# Substitutions in a minibinder against dihydroneopterin aldolase

The target is bacterial dihydroneopterin aldolase.

Target sequence: MTPTISIVDLQLLCHIGVPATERAQPQKLLCTAIVPVPNLKKAAQTDNLTHTLNYFNLSQLLRRTAQAKERKLIETLAADLAHAALQQFPIPWIEIEIKKFILPKTRHVSLQARFLRPKSKSHRR

Starting binder sequence: MVEFIIRVITEDEEIRKKEVEEFLKRQKSYGAEIIEVAISKKDGIYEAAVYIKSKNFPGALLN

Structure prediction before any mutation:
Amino acid sequence: MTPTISIVDLQLLCHIGVPATERAQPQKLLCTAIVPVPNLKKAAQTDNLTHTLNYFNLSQLLRRTAQAKERKLIETLAADLAHAALQQFPIPWIEIEIKKFILPKTRHVSLQARFLRPKSKSHRR
Amino acid sequence: MVEFIIRVITEDEEIRKKEVEEFLKRQKSYGAEIIEVAISKKDGIYEAAVYIKSKNFPGALLN
Repeated sequence: MTPTISIVDLQLLCHIGVPATERAQPQKLLCTAIVPVPNLKKAAQTDNLTHTLNYFNLSQLLRRTAQAKERKLIETLAADLAHAALQQFPIPWIEIEIKKFILPKTRHVSLQARFLRPKSKSHRR
Repeated sequence: MVEFIIRVITEDEEIRKKEVEEFLKRQKSYGAEIIEVAISKKDGIYEAAVYIKSKNFPGALLN
């Protein structure tokens, strides 16, 4: 089992939704982000201070990314959050769950995905 | 390759049906593979989980 750290149910203020009227108002969505602790040697080296700061910085990055633009789909939001995190943090993957609460009589619609490093290298011979 | 799950949990069967249909249509248009659609009902609550596998995460947008 690979050790991970989780930011659970982080509130994101998002202008999101297919209808323009829904996007005009910010919605509170919940984001859970799970990241691996670097291999055992790295975890031992950074566990105390750097590790703590990274998770605070990660949560701030996620909130800023969510607020930076309007989106129609939670799929796009999840991808943007993951891309931003993978660009700024030295992690091999991030798992993102987004919960959205707009529909009547509905507890939520959610998306959960694990995103691996960017794909640009996959076409190399 | 990205594997992901979309879930809807609702008291309204028509909402479950419409959300699943829209999601499947969208993912198929991106070329994603639908692995499983698990549908259930318990105590008046309708749930669906759609398991998807894709070479790209489609987050792309429409249009």

All structures and effects on binding described here are computed rather than measured.

## Round 1: T10->S

Binder T10, at the end of the first strand, hydrogen-bonds to the backbone of target K105 and to target T106, against which it also packs. The T10->S variant shows greatly reduced predicted binding, and no reliable complex is modelled. Serine keeps the hydroxyl, so threonine's methyl group may supply packing or orient the hydrogen bonds. T10 stays.

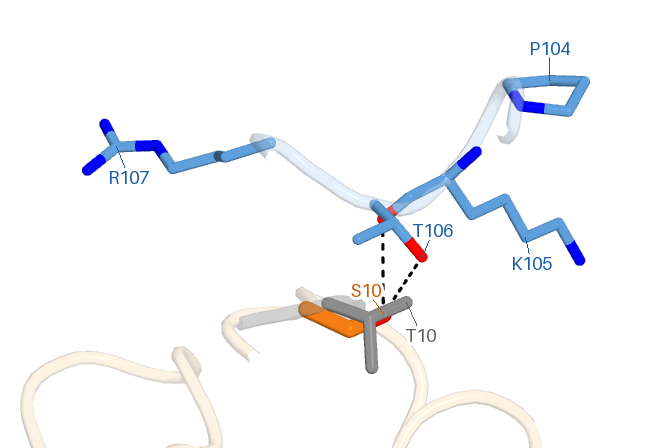
Binder T10->S, with the old side chain in gray, the new one in orange and target P104, K105, T106 and R107 in blue. In every panel, a dashed line is a polar contact in that particular model; some don't hold up in repeat predictions, and the text doesn't count them.

## Round 2: Y30->V

Y30, in the binder's first helix, only grazes target L73. Carrying Y30->V, the binder is predicted to be severely impaired in binding relative to the starting design. It cannot be placed on the target with confidence, and Y30 is kept. So light a contact does not explain the loss; the ring may instead support the binder's own fold.

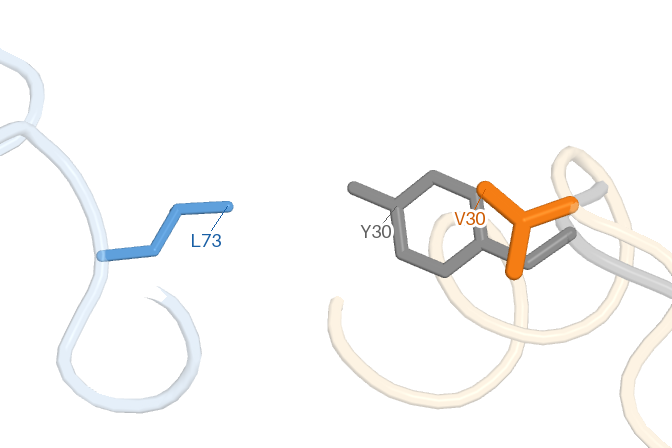
Binder Y30->V beside target L73.

## Round 3: E11->Q

Binder E11, in the loop after the first strand, shares a backbone hydrogen bond with target K105. With E11->Q, predicted binding gets much worse. The binder shifts on the target, and Q11 merely brushes target T106. Glutamine is similar in size but neutral, which suggests that negative charge matters near the target lysine. The starting design stands.

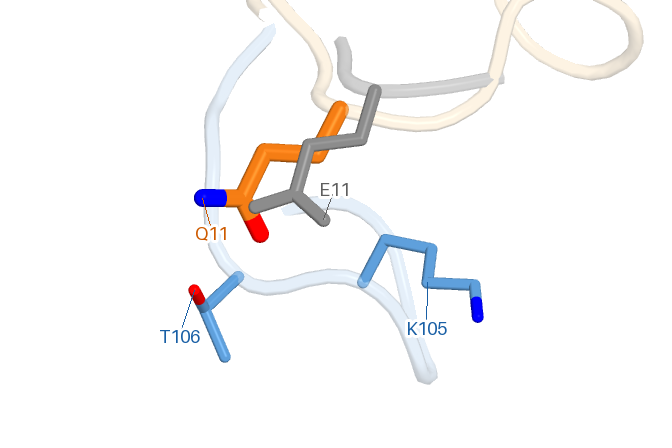
Binder E11->Q with target K105 and T106.

## Round 4: F4->V

F4, in the binder's first strand, rests on target strand residues L111 and A113. Compared with the best design so far, the F4->V variant is judged better in predicted binding. Valine keeps both contacts, while binder V2 now meets target F115 and binder I6 meets target V109. A compact, beta-branched side chain probably lets the paired strands settle together more closely. The substitution is carried forward.

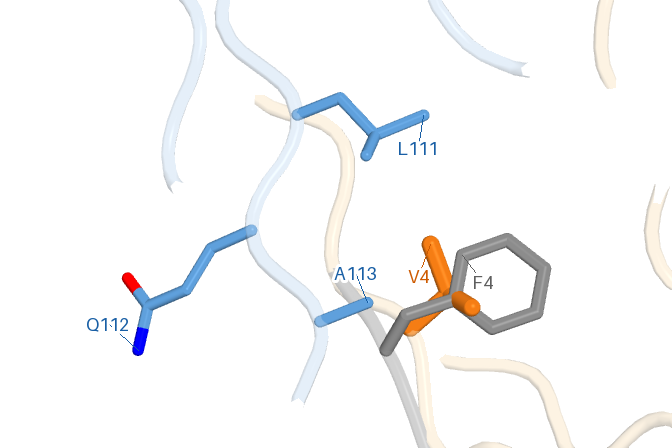
Binder F4->V with target L111, Q112 and A113.

## Round 5: E11->W

In the updated binder, loop residue E11 leans on target K105 as well as bonding to its backbone. If E11->W is introduced, binding is expected to weaken sharply. No dependable bound arrangement emerges. Like glutamine, tryptophan removes the charge, and its bulk may add a further penalty. E11 is retained.

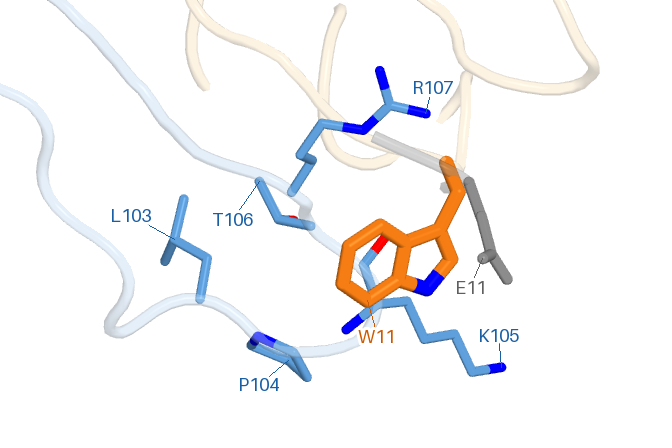
Binder E11->W, superimposed on the earlier design's placement, with target residues L103 to R107.

## Round 6: E3->M

E3, in the binder's first strand, has only glancing contact with target Q112, A113 and R114. Benchmarked against the best design so far, the E3->M variant ranks about equally for predicted binding. Methionine skims the same residues, so neither side chain seems to contribute much to the interface. The substitution is not adopted.

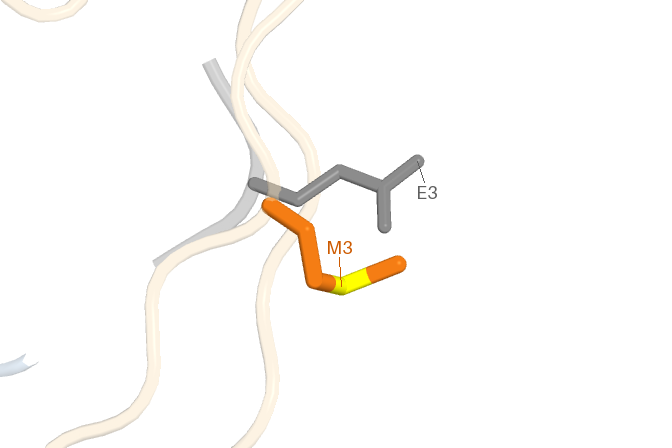
Binder E3->M, with no target residue near enough to be drawn.

## Round 7: I9->A

Binder I9, in the first strand, forms backbone hydrogen bonds with target R107 and H108 and lies against R107. The I9->A variant shows far weaker predicted binding. The backbone bonds survive, but this position's packing is lost, as are the contacts of binder I6 with target V109 and binder I15 with target P104. Binder I45 reaches target R107 instead. Alanine is probably too short to cover the aliphatic part of the arginine, and I9 stays.

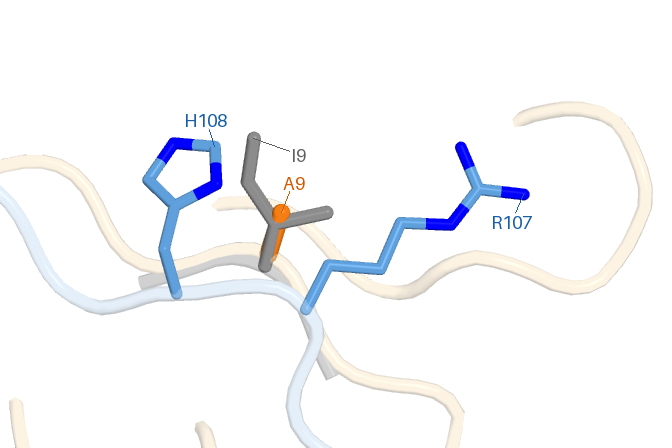
Binder I9->A with target R107 and H108.

## Round 8: E11->R

Binder loop residue E11 engages target K105 through both packing and a backbone hydrogen bond. Carrying E11->R, the binder is heavily impaired in computed binding relative to the best design so far. Its position on the target becomes uncertain. Arginine may be repelled by the lysine, and all three replacements at this site fit a need for negative charge, although no salt bridge is modelled there. E11 is kept.

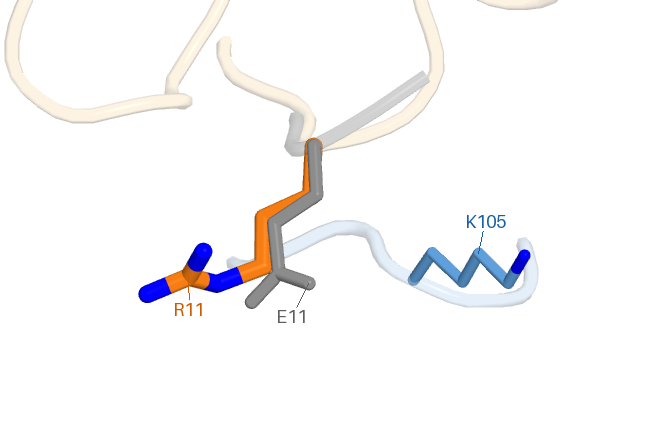
Binder E11->R, overlaid on the earlier design's placement, beside target K105.

## Round 9: E19->A

E19, in the binder's first helix, sits against target loop residue L103. When it comes to E19->A, predicted binding gets worse. Alanine makes no lasting target contact, and the interface rearranges: binder I5, I9 and D12 gain packing with target Q112, H108 and K105, respectively, while binder I6, F23 and R26 lose it with target V109, E75 and L73. Glutamate's methylene groups may help to brace the helix against the target. E19 remains.

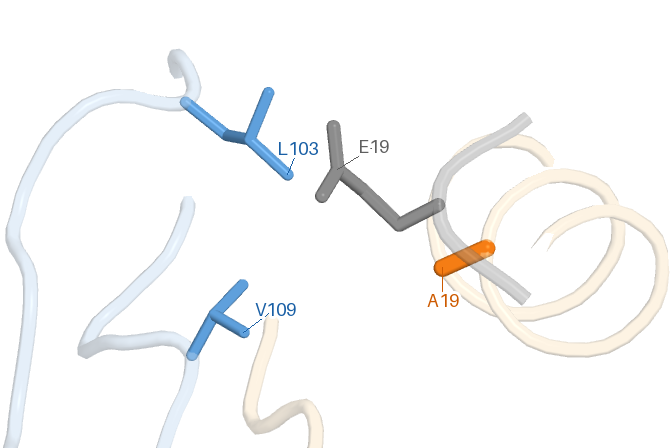
Binder E19->A with target L103 and V109.

## Round 10: L61->F

L61, in the binder's C-terminal loop, has no persistent contact with the target. Set against the best design so far, the L61->F variant is judged better in predicted binding. Phenylalanine has no persistent contact either, so the contacts do not explain the gain. The substitution is carried forward alongside F4->V.

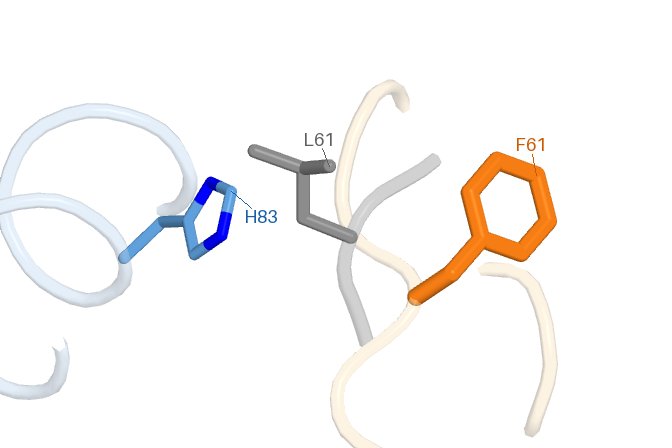
Binder L61->F with target H83.

## Round 11: F57->R

Binder loop residue F57 nestles between target helix residues E75 and A79 and target strand residues L111 and F115. If F57->R is introduced, binding is expected to weaken. Arginine holds none of these contacts, and binder V2 loses target F115, although binder L62 picks up target E75. Despite that nearby glutamate, the mostly nonpolar patch appears to suit an aromatic ring better than a positive charge. F57 stays.

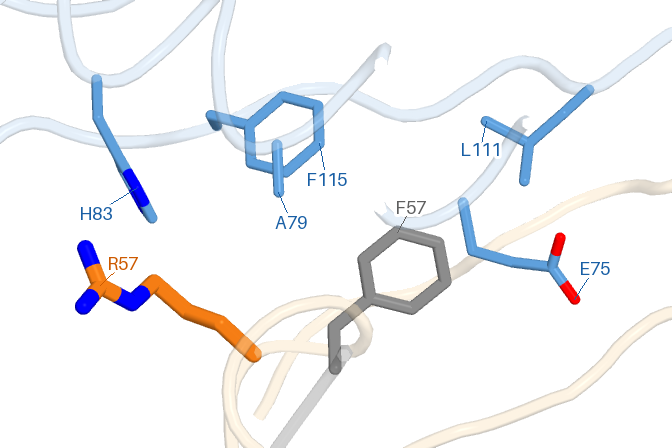
Binder F57->R with target E75, A79, H83, L111 and F115.

## Round 12: L62->W

Binder loop residue L62 touches target L73 in the starting design but has no stable partner on the target at this stage. Benchmarked against the best design so far, the L62->W variant ranks about the same for predicted binding. Tryptophan also finds no stable partner, so its larger surface probably goes unused. L62 is kept.

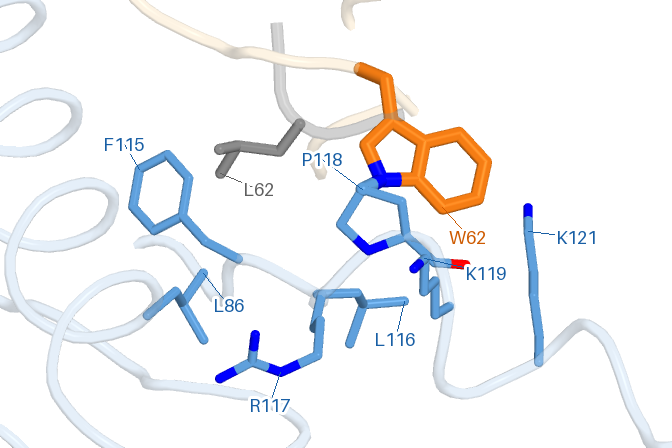
Binder L62->W with target residues including L86, F115, L116, R117 and P118.

## Round 13: V4->L

V4, in the binder's first strand, contacts target L111 and A113. The V4->L variant shows reduced predicted binding. Leucine keeps A113 but loses L111, and binder V2 parts from target F115. Both leucine and phenylalanine trail valine here, which suggests that small size and beta-branching count for more than hydrophobic bulk. V4 is retained.

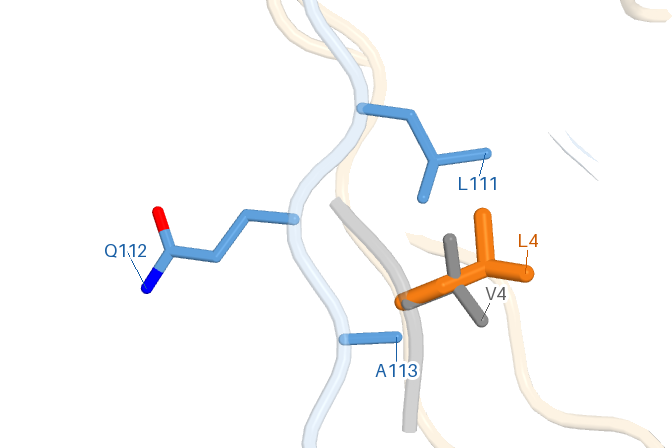
Binder V4->L with target L111, Q112 and A113.

## Round 14: F57->P

The ring of binder loop residue F57 spans target E75, A79, L111 and F115. Carrying F57->P, the binder is predicted to be greatly impaired in binding relative to the best design so far. Proline reaches only target F115, which binder V2 no longer touches. As with arginine, loss of the aromatic ring is the likely cause, and proline's constrained backbone may also distort the loop. F57 remains.

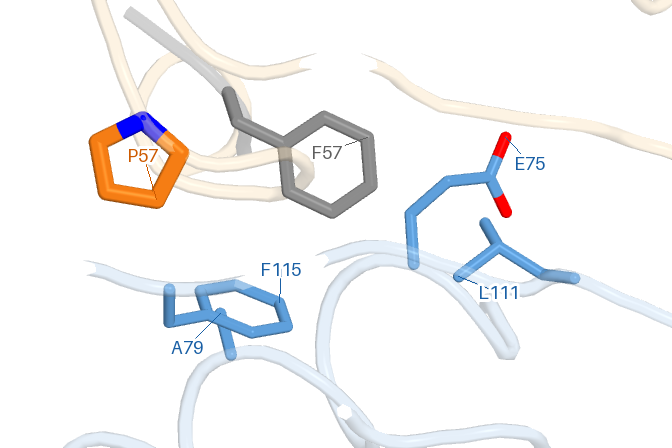
Binder F57->P with target E75, A79, L111 and F115.

## Round 15: I6->F

I6, midway along the binder's first strand, rests against target V109. With I6->F, predicted binding gets better. Phenylalanine has the same partner, so no new contact accounts for the gain, though the broader ring may cover this nonpolar surface more fully. The substitution is carried forward.

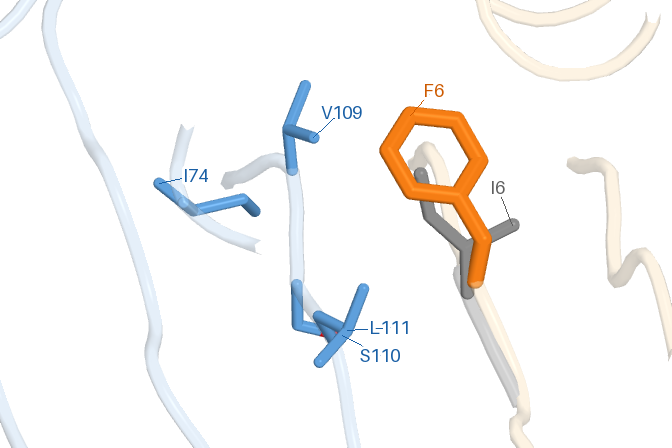
Binder I6->F with target I74, V109, S110 and L111.

## Round 16: I9->D

Binder strand residue I9 now lies against both target R107 and H108 while hydrogen-bonding to their backbone. Compared with the best design so far, the I9->D variant is judged worse in predicted binding. Aspartate keeps the backbone bonds and the contact with H108, but packing against R107 passes to binder I45, and no salt bridge appears. Together with the alanine result, this suggests that the target arginine is better met with nonpolar bulk than with an opposite charge. I9 stays.

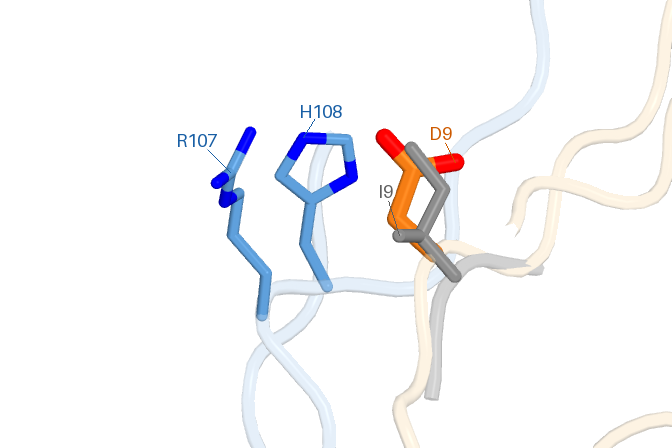
Binder I9->D with target R107 and H108.

## The final design and what the target favors

The best design overall carries F4->V, I6->F and L61->F, and it ranks far above the starting design in predicted binding, with a confidently modelled interface.

Final binder sequence: MVEVIFRVITEDEEIRKKEVEEFLKRQKSYGAEIIEVAISKKDGIYEAAVYIKSKNFPGAFLN

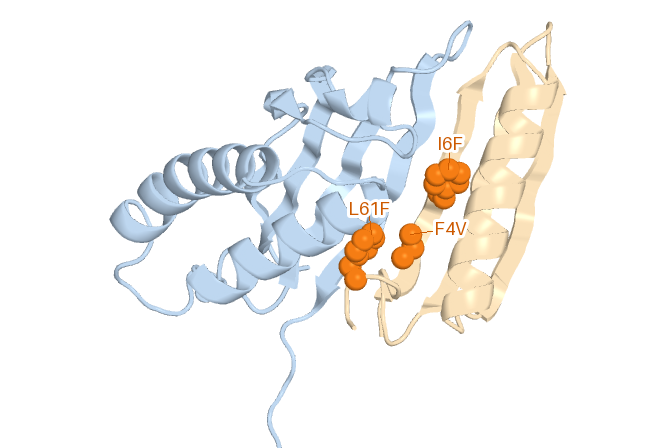
The whole final complex, with the target in pale blue, the binder in pale orange and the side chains that differ from the start as orange spheres.

The predictions favor a binder whose first strand pairs with the target's strand and adjoining loop, through backbone hydrogen bonds from binder I5, R7, I9 and E11 to target Q112, S110, H108, R107 and K105. Along this binder strand, the preferred nonpolar side chain varies by site: compact valine at position 4, aromatic phenylalanine at 6 and isoleucine at 9. At the target's K105 and T106, the models favor threonine at binder position 10 and negatively charged glutamate at 11, where even serine and glutamine, respectively, are very costly.

Beside the strand, the predictions favor a side chain at binder position 19 long enough to reach target L103, and an aromatic ring at 57 against target E75, L111 and F115. Binder F23 and R26 add packing and a salt bridge, respectively, at target E75, though neither is varied here. Binder Y30 and F61 are preferred for reasons the contacts do not reveal, whereas the substitutions at 3 and 62 make little difference. The changes to avoid in the binder, by these predictions, are enlarging position 4, shortening 9 or 19, placing aspartate at 9, removing the methyl group at 10 or the negative charge at 11, and giving up the aromatic ring at 30 or 57.